# Side-chain replacements in a nanobody against a GIY-YIG nuclease family protein

The target is a bacterial protein of the GIY-YIG nuclease family, and the binder is a nanobody of 112 residues. All structures and changes in binding described here are computer predictions, with no laboratory measurement behind them.

Target sequence: MSSSTPARTRAEQKRQYREQPRQAGIYLIRNTVSGKLLLGSSMNLHGPLNRHRFMLSIGAHPNRALQDDWRRLGPDAFEFTVAEVVTPQDEEAGPHEDELWLLEQVWIERTSPFGERGYNLHPRIRDA

Starting nanobody: EVQLVESGGGLVQAGGSLRLSCVASGIGANLDNMAWYRQPPGNERDWVATILGDNTHYADSVKGRFTVSRDNAKNTLYLQMNSLEPEDTATYYCWDIDNDIWGQGTLVTVSS

Folding the sequences together gives this model.
């Protein structure tokens, strides 16, 4: 009963076997009409993608520009993707927040998801 | 893993009240981002109410009548339903948004 999916299946459900190890990494929400991006990171990737989609679907997303575009363009205009999964240096310990933070900075530098290029309002420091 | 169990459903007359509970358990369970949905007989599941962090949100059809809350010490999410109407008849489900886990539901029947 997976049910919570108002959005289409396109970018939803990147088919990773979910079992288990919590995957940390970088995700993107892309407005396919404008090209604007929302970039985020998480120590548990599937949670925030699910949460962003839900917040947008009920009109409660705190990013006002993204919510406005979602309302105007509809859910099919947006792609939700995992951009990169952190490869932990120590497989036994799993990914560290430091590794995730560094990867996020690389992606922020590459994509500049601010202003006309995206929805990010401030550079986010993961641990601060 | 995370499990959710709803309770508190039953038969109630229009105008009455019920309080639903959803107990979360298992490793990784928390109540940070939770929602209530309902499925009326023969219909699709509809969103009812949500806690997202410290903020709550409600569907227009229940606003002012239903209140979502949580007690983290008991790992329990609540839905207080007042001024119930026959149209509120449904199976009510809680949903852990981050873990994408649903409970099995509790039936609420509102008679006229």
């Amino acid at each position: 009963m997976s049910s919570s999916t108002p959005a289409r299946t396109r970018a939803e459900q990147k088919r990773q076997y979910r079992e288990q190890p919590r995957q940390a990494g970088i995700y993107l929400i892309r407005n396919t009409v404008s090209g604007k991006l929302l970039l985020g990171s998480s120590m548990n990737l599937h949670g925030p993608l699910n949460r962003h989609r839900f917040m947008l679907s009920i009109g409660a997303h705190p990013n006002r520009a993204l919510q406005d575009d979602w309302r105007r363009l509809g859910p099919d205009a947006f792609e939700f993707t995992v951009a990169e999964v952190v490869t932990p240096q120590d497989e036994e310990a799993g990914p560290h927040e430091d590794e995730l933070w560094l990867l996020e900075q690389v992606w922020i530098e590459r994509t500049s998801p601010f202003g006309e290029r995206g929805y990010n309002l401030h550079p986010r420091i993961r641990d601060a | 893993e995370v499990q959710l169990v709803e309770s508190g459903g039953g038969l109630v007359q229009a105008g009455g009240s019920l309080r639903l509970s959803c107990v979360a358990s298992g490793i990784g369970a928390n109540l940070d981002n939770m929602a209530w949905y309902r499925q009326p007989p023969g219909n699709e599941r509809d969103w009812v109410a949500t806690i997202l962090g410290d903020n709550t949100h409600y569907a227009d059809s229940v606003k002012g009548r239903f209140t979502v809350s949580r007690d983290n010490a008991k790992n329990t999410l609540y839905l207080q339903m007042n001024s119930l109407e026959p149209e509120d008849t449904a199976t009510y489900y809680c949903w852990d948004i981050d873990n994408d886990i649903w409970g099995q539901g509790t039936l609420v029947t509102v008679s006229s």

Residues are numbered sequentially along each chain, not by an antibody scheme.

The starting design sits against a largely helical patch of the target. The target's F54 is surrounded by nanobody residues Y37 and W47 of the framework, T50 and L52 of CDR2, and W95 and I97 of CDR3. To one side, the nanobody's L52 reaches target M55, its W47 meets target I58, and its H57 rests on target I58 and A60. To the other, target R51 touches the nanobody's N33 and I97 and forms a salt bridge with its D98.

Each step modifies the current lead, the best design so far, and is compared with it.

## Step 1: D to E at position 98

This replacement ranks higher than the start and becomes the current lead. In CDR3, D98 forms a salt bridge with target R51. E98 preserves that bridge and also packs against target G47 and R51. Glutamate carries the same charge on a side chain one carbon longer, which probably lets it lie along the target while still pairing with the arginine.

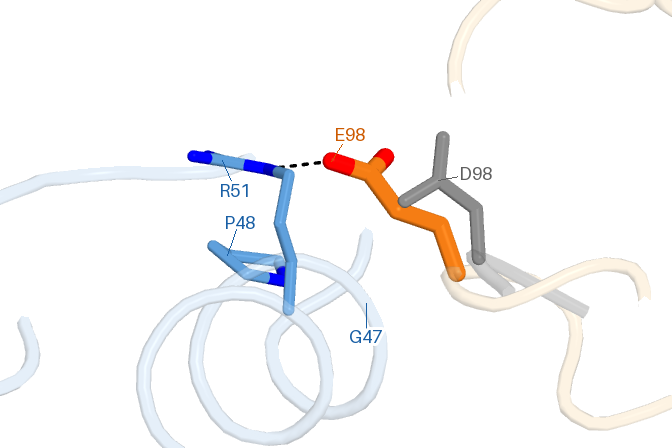
D to E at position 98 beside target G47, P48 and R51, with the old side chain gray, the new one orange and target residues blue. Each close-up shows one of several predicted models, with close polar atoms joined by dashes; some don't hold up in repeat predictions, and the text doesn't count them.

## Step 2: E to Y at position 98 and D to V at position 100

The pair ranks far lower, and the lead stays. Before the change, E98 bridges to target R51, while D100, also in CDR3, only grazes target N50. The variant cannot be placed reliably on the target. Tyrosine has no negative charge to offer the arginine, a plausible cause, though valine may contribute.

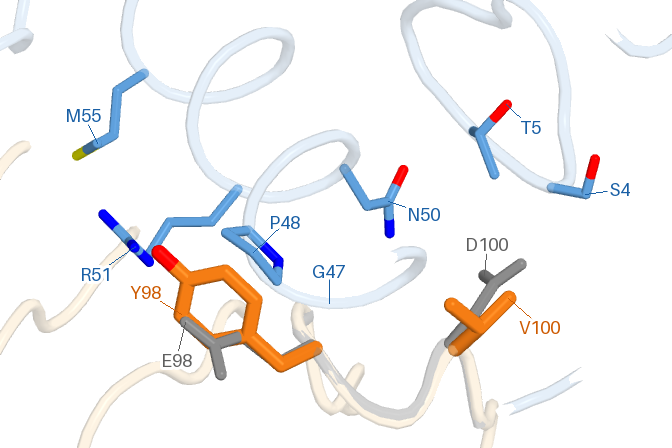
Tyrosine 98 and valine 100, overlaid on the earlier pose near target G47, N50 and R51.

## Step 3: E to G at position 98 and D to Q at position 100

This variant also ranks far lower and is dropped. No dependable binding arrangement emerges. Glycine removes the side chain that paired with target R51 and adds flexibility to the loop. As in step 2, two acids disappear together, so their effects cannot be separated.

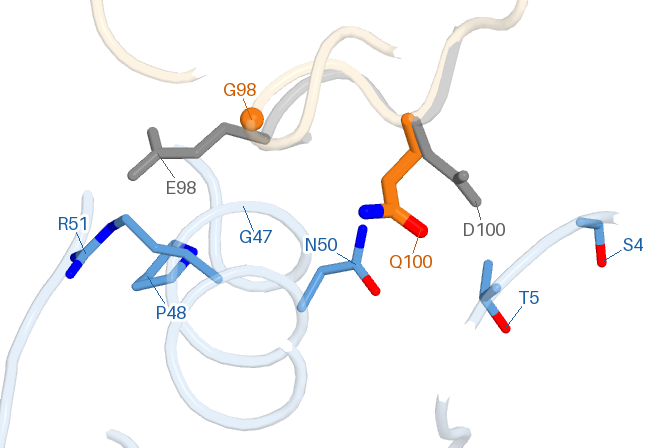
Glycine 98 and glutamine 100, overlaid on the earlier pose near target G47, N50 and R51.

## Step 4: N to S at position 33 and L to I at position 52

The ranking is essentially unchanged, so neither replacement is kept. In CDR1, N33 packs against target R51, which the shorter serine only brushes. In CDR2, isoleucine keeps the leucine's contact with target M55 but trades target F54 for R51. Both replacements are conservative, and their effects may be small or may cancel.

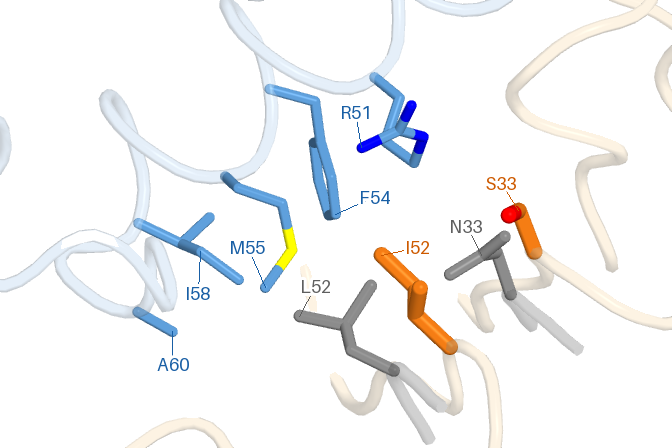
Serine 33 and isoleucine 52 with target R51, F54 and M55.

## Step 5: A to E at position 35

The design ranks far lower, leaving the lead in place. The nanobody's A35 sits at the end of CDR1, just within reach of target F54, and with glutamate there the complex has no well-defined geometry. A longer, charged side chain probably fits poorly in the nonpolar surroundings of that ring.

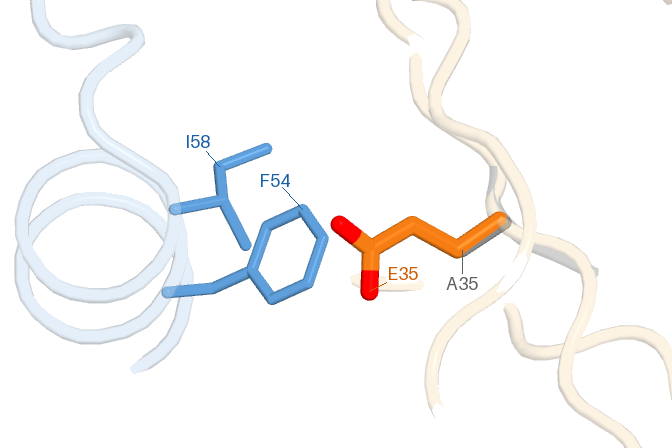
Glutamate 35, overlaid on the earlier pose near target F54 and I58.

## Step 6: I to T at position 97 and E to K at position 98

Together these rank far lower and are discarded. In the lead, I97 packs against target R51 and F54, and its backbone hydrogen-bonds to target N50. The variant finds no convincing placement. Threonine offers less nonpolar surface, and lysine puts a positive charge where E98 paired with the arginine. Either could be responsible.

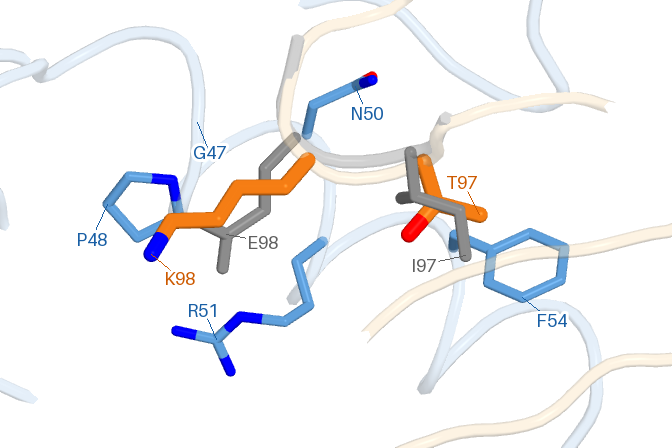
Threonine 97 and lysine 98, overlaid on the earlier pose near target N50, R51 and F54.

## Step 7: G to I at position 28 and N to D at position 33

These CDR1 replacements rank far lower, and the lead is retained. Position 28 has no consistent target contact before or after. D33 packs against target R51 as asparagine did and adds a salt bridge. The nanobody also shifts, bringing its A35 against target F54.

These gains do not explain the drop. Losing a glycine might strain the loop, but that is untested. An extra salt bridge does not guarantee a higher ranking.

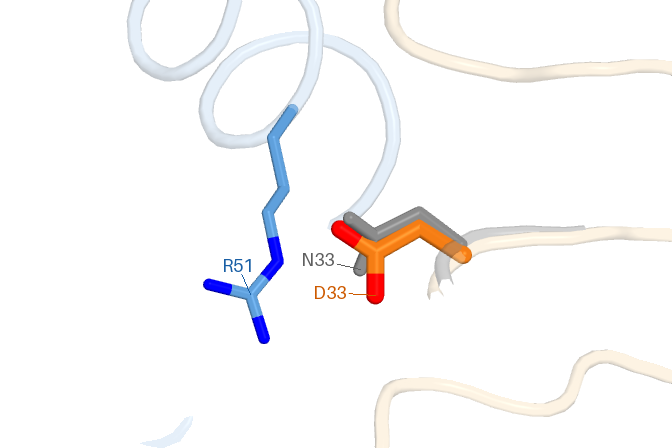
N to D at position 33 beside target R51, with the earlier nanobody overlaid on the new pose.

## Step 8: T to Q at position 50

Glutamine ranks far lower and is not adopted. The nanobody's T50 lies against target F54, and after the replacement the predicted placement becomes unreliable. The longer side chain and its polar amide may crowd a space that suits a compact threonine.

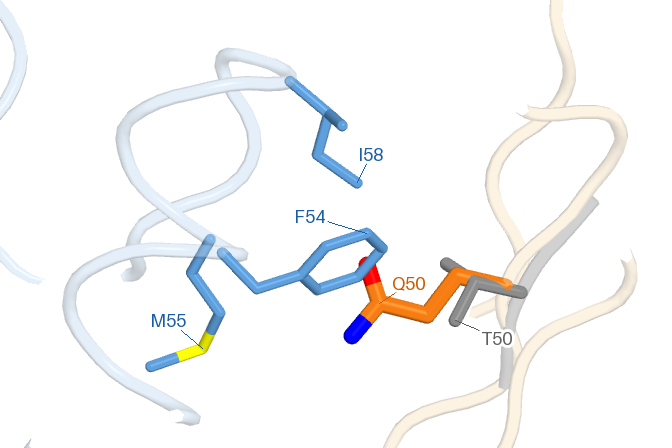
Glutamine 50, overlaid on the earlier pose near target F54, M55 and I58.

## Step 9: W to Y at position 95

The variant ranks about level with the lead, which is kept. W95 in CDR3 packs against target T5 and F54, whereas Y95 makes no lasting contact. The nanobody shifts, its A35 settles against target F54, and its I97 loses the backbone hydrogen bond to target N50. The tryptophan appears dispensable, perhaps because the new packing compensates.

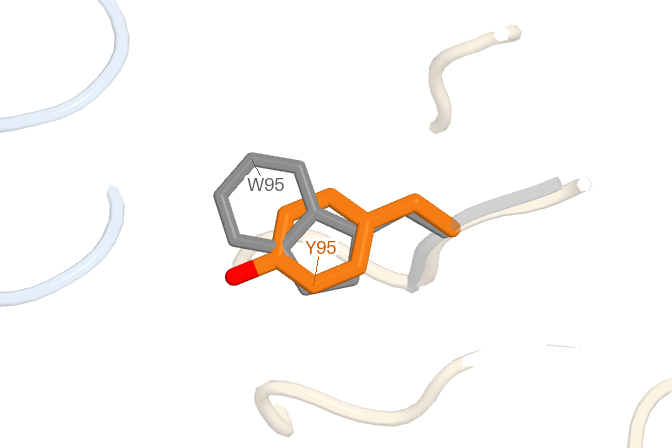
W to Y at position 95, with the earlier nanobody overlaid on the new pose and no target residue close enough to draw.

## Step 10: N to Q at position 33

The lead holds, as this replacement ranks far lower. N33 packs against target R51, but the Q33 variant has no trustworthy pose. The amide is retained, so the extra length is the likely difficulty. That fits the tolerance of the shorter serine in step 4.

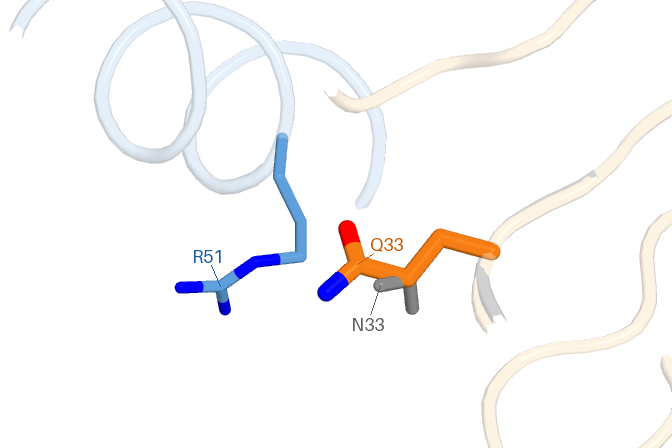
Glutamine 33, overlaid on the earlier pose beside target R51.

## Step 11: I to V at position 97 and E to T at position 98

This combination ranks far lower and is set aside. Its position on the target is unresolved. Valine trims the side chain that packed against target R51 and F54, while threonine cannot form the salt bridge. The lost charge is a theme shared with steps 2, 3 and 6, but again it comes with another change.

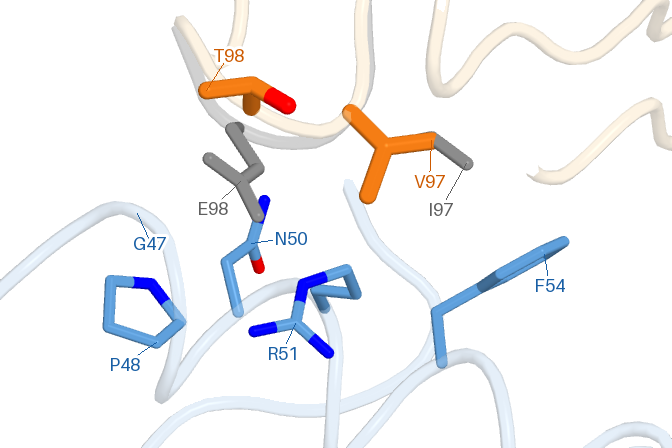
Valine 97 and threonine 98, overlaid on the earlier pose near target N50, R51 and F54.

## Step 12: W to H at position 95 and D to N at position 100

The pair ranks higher and becomes the current lead, with E98 carried along. H95 gives up the tryptophan's contacts with target T5 and F54, and N100 grazes target N50 just as aspartate did. Elsewhere, the nanobody's A35 now packs against target F54, and the backbone hydrogen bond to target N50 passes from its I97 to its E98.

A smaller ring may let the nanobody seat better, or removing a charge may help. Neither replacement is tested alone, and step 9 produced the same A35 contact without a gain.

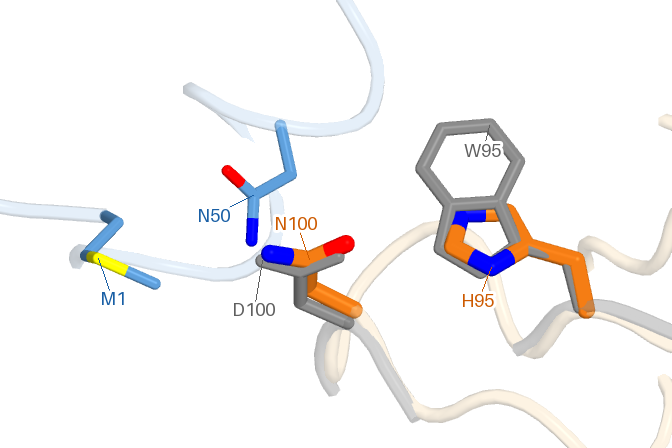
Histidine 95 and asparagine 100 with target M1 and N50, the earlier nanobody overlaid on the new pose.

## Step 13: A to W at position 35 and H to F at position 57

These replacements rank far lower than the new lead and are rejected. A35 now packs against target F54, and H57 against target I58 and A60, but the variant has no credible placement. Tryptophan probably overfills the alanine's space, though the loss of histidine's polar nitrogens could also matter.

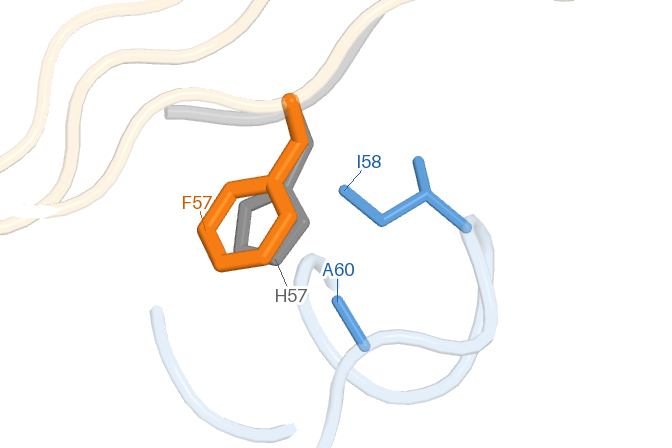
H to F at position 57, overlaid on the earlier pose near target I58 and A60.

## Step 14: I to Q at position 97 and N to Y at position 99

Ranking far lower, this variant leaves the lead unchanged. I97 packs against target R51 and F54, while N99 lightly touches target Y17 and N50. No reliable complex is predicted after the change. A polar group beside target F54 or added bulk at the interface edge could each be the cause.

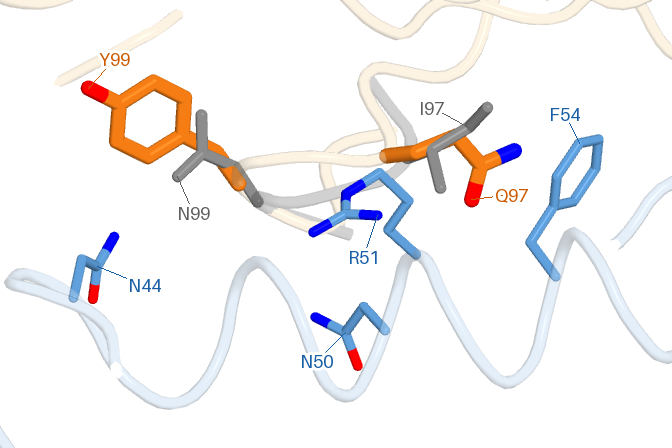
Glutamine 97 and tyrosine 99, overlaid on the earlier pose near target N50, R51 and F54.

## Step 15: E to A at position 98

Alanine ranks far lower, so glutamate stays. In the lead, E98 packs against target G47 and R51, bridges to R51 and hydrogen-bonds to target N50 through its backbone. With A98, the placement is uncertain. Because this replacement stands alone, it isolates the glutamate side chain and supports the inference that its charge helps anchor the predicted complex.

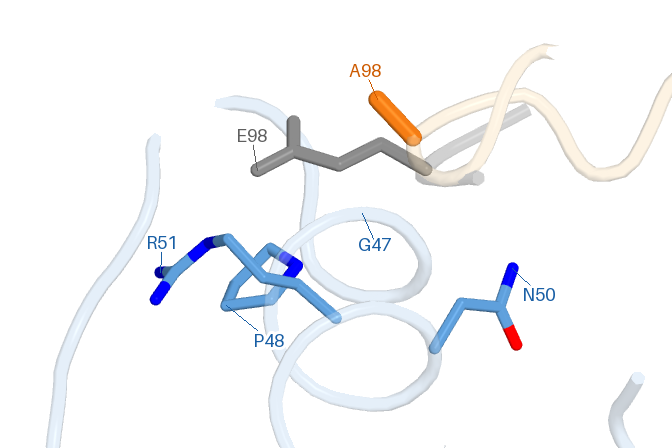
Alanine 98, overlaid on the earlier pose near target G47, N50 and R51.

## Step 16: H to Y at position 57

Tyrosine ranks lower and is not carried forward. H57 rests on target I58 and A60. Y57 keeps target A60 but exchanges I58 for M55, and the nanobody shifts. The larger ring may fit this edge less well, which would also be consistent with step 13.

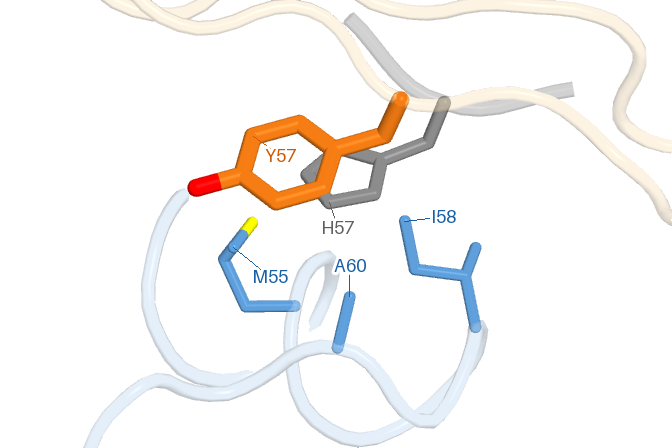
H to Y at position 57 with target M55, I58 and A60.

## The resulting design

The best design is the lead from step 12, carrying D to E at position 98, W to H at position 95 and D to N at position 100. It ranks higher than the start, and its interface is predicted with moderate confidence.

Final nanobody: EVQLVESGGGLVQAGGSLRLSCVASGIGANLDNMAWYRQPPGNERDWVATILGDNTHYADSVKGRFTVSRDNAKNTLYLQMNSLEPEDTATYYCHDIENNIWGQGTLVTVSS

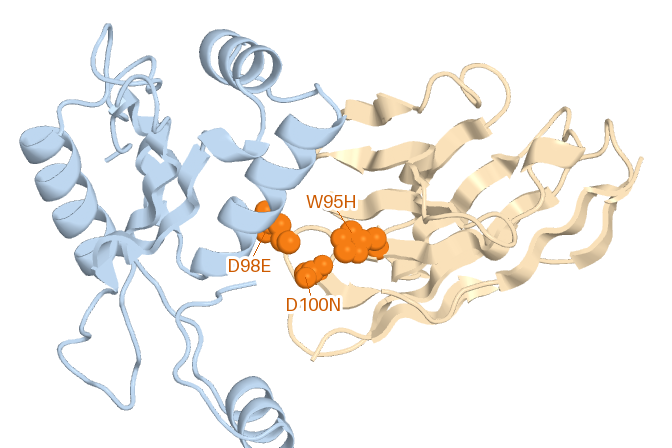
The whole final complex, with the target pale blue, the nanobody pale orange and side chains that differ from the start as orange spheres.

## What this target wants from a binder

The predictions favor an acid at nanobody position 98 to pair with target R51, with glutamate ahead of aspartate. Every variant lacking that acid ranks far lower.

They also favor close, largely nonpolar packing around target F54, supplied by the nanobody's A35, Y37, W47, T50, L52 and I97. Positions 35 and 50 appear to need compact side chains. Isoleucine is the safest choice at 97, although it is never replaced alone. At the edge, histidine at 57 suits target I58 and A60 better than tyrosine does. Position 95 need not touch the target, and histidine there is favored in combination with asparagine at 100.

The predictions argue against neutralizing or reversing the charge at 98, introducing charge or bulk beside target F54, and lengthening the side chain at 33.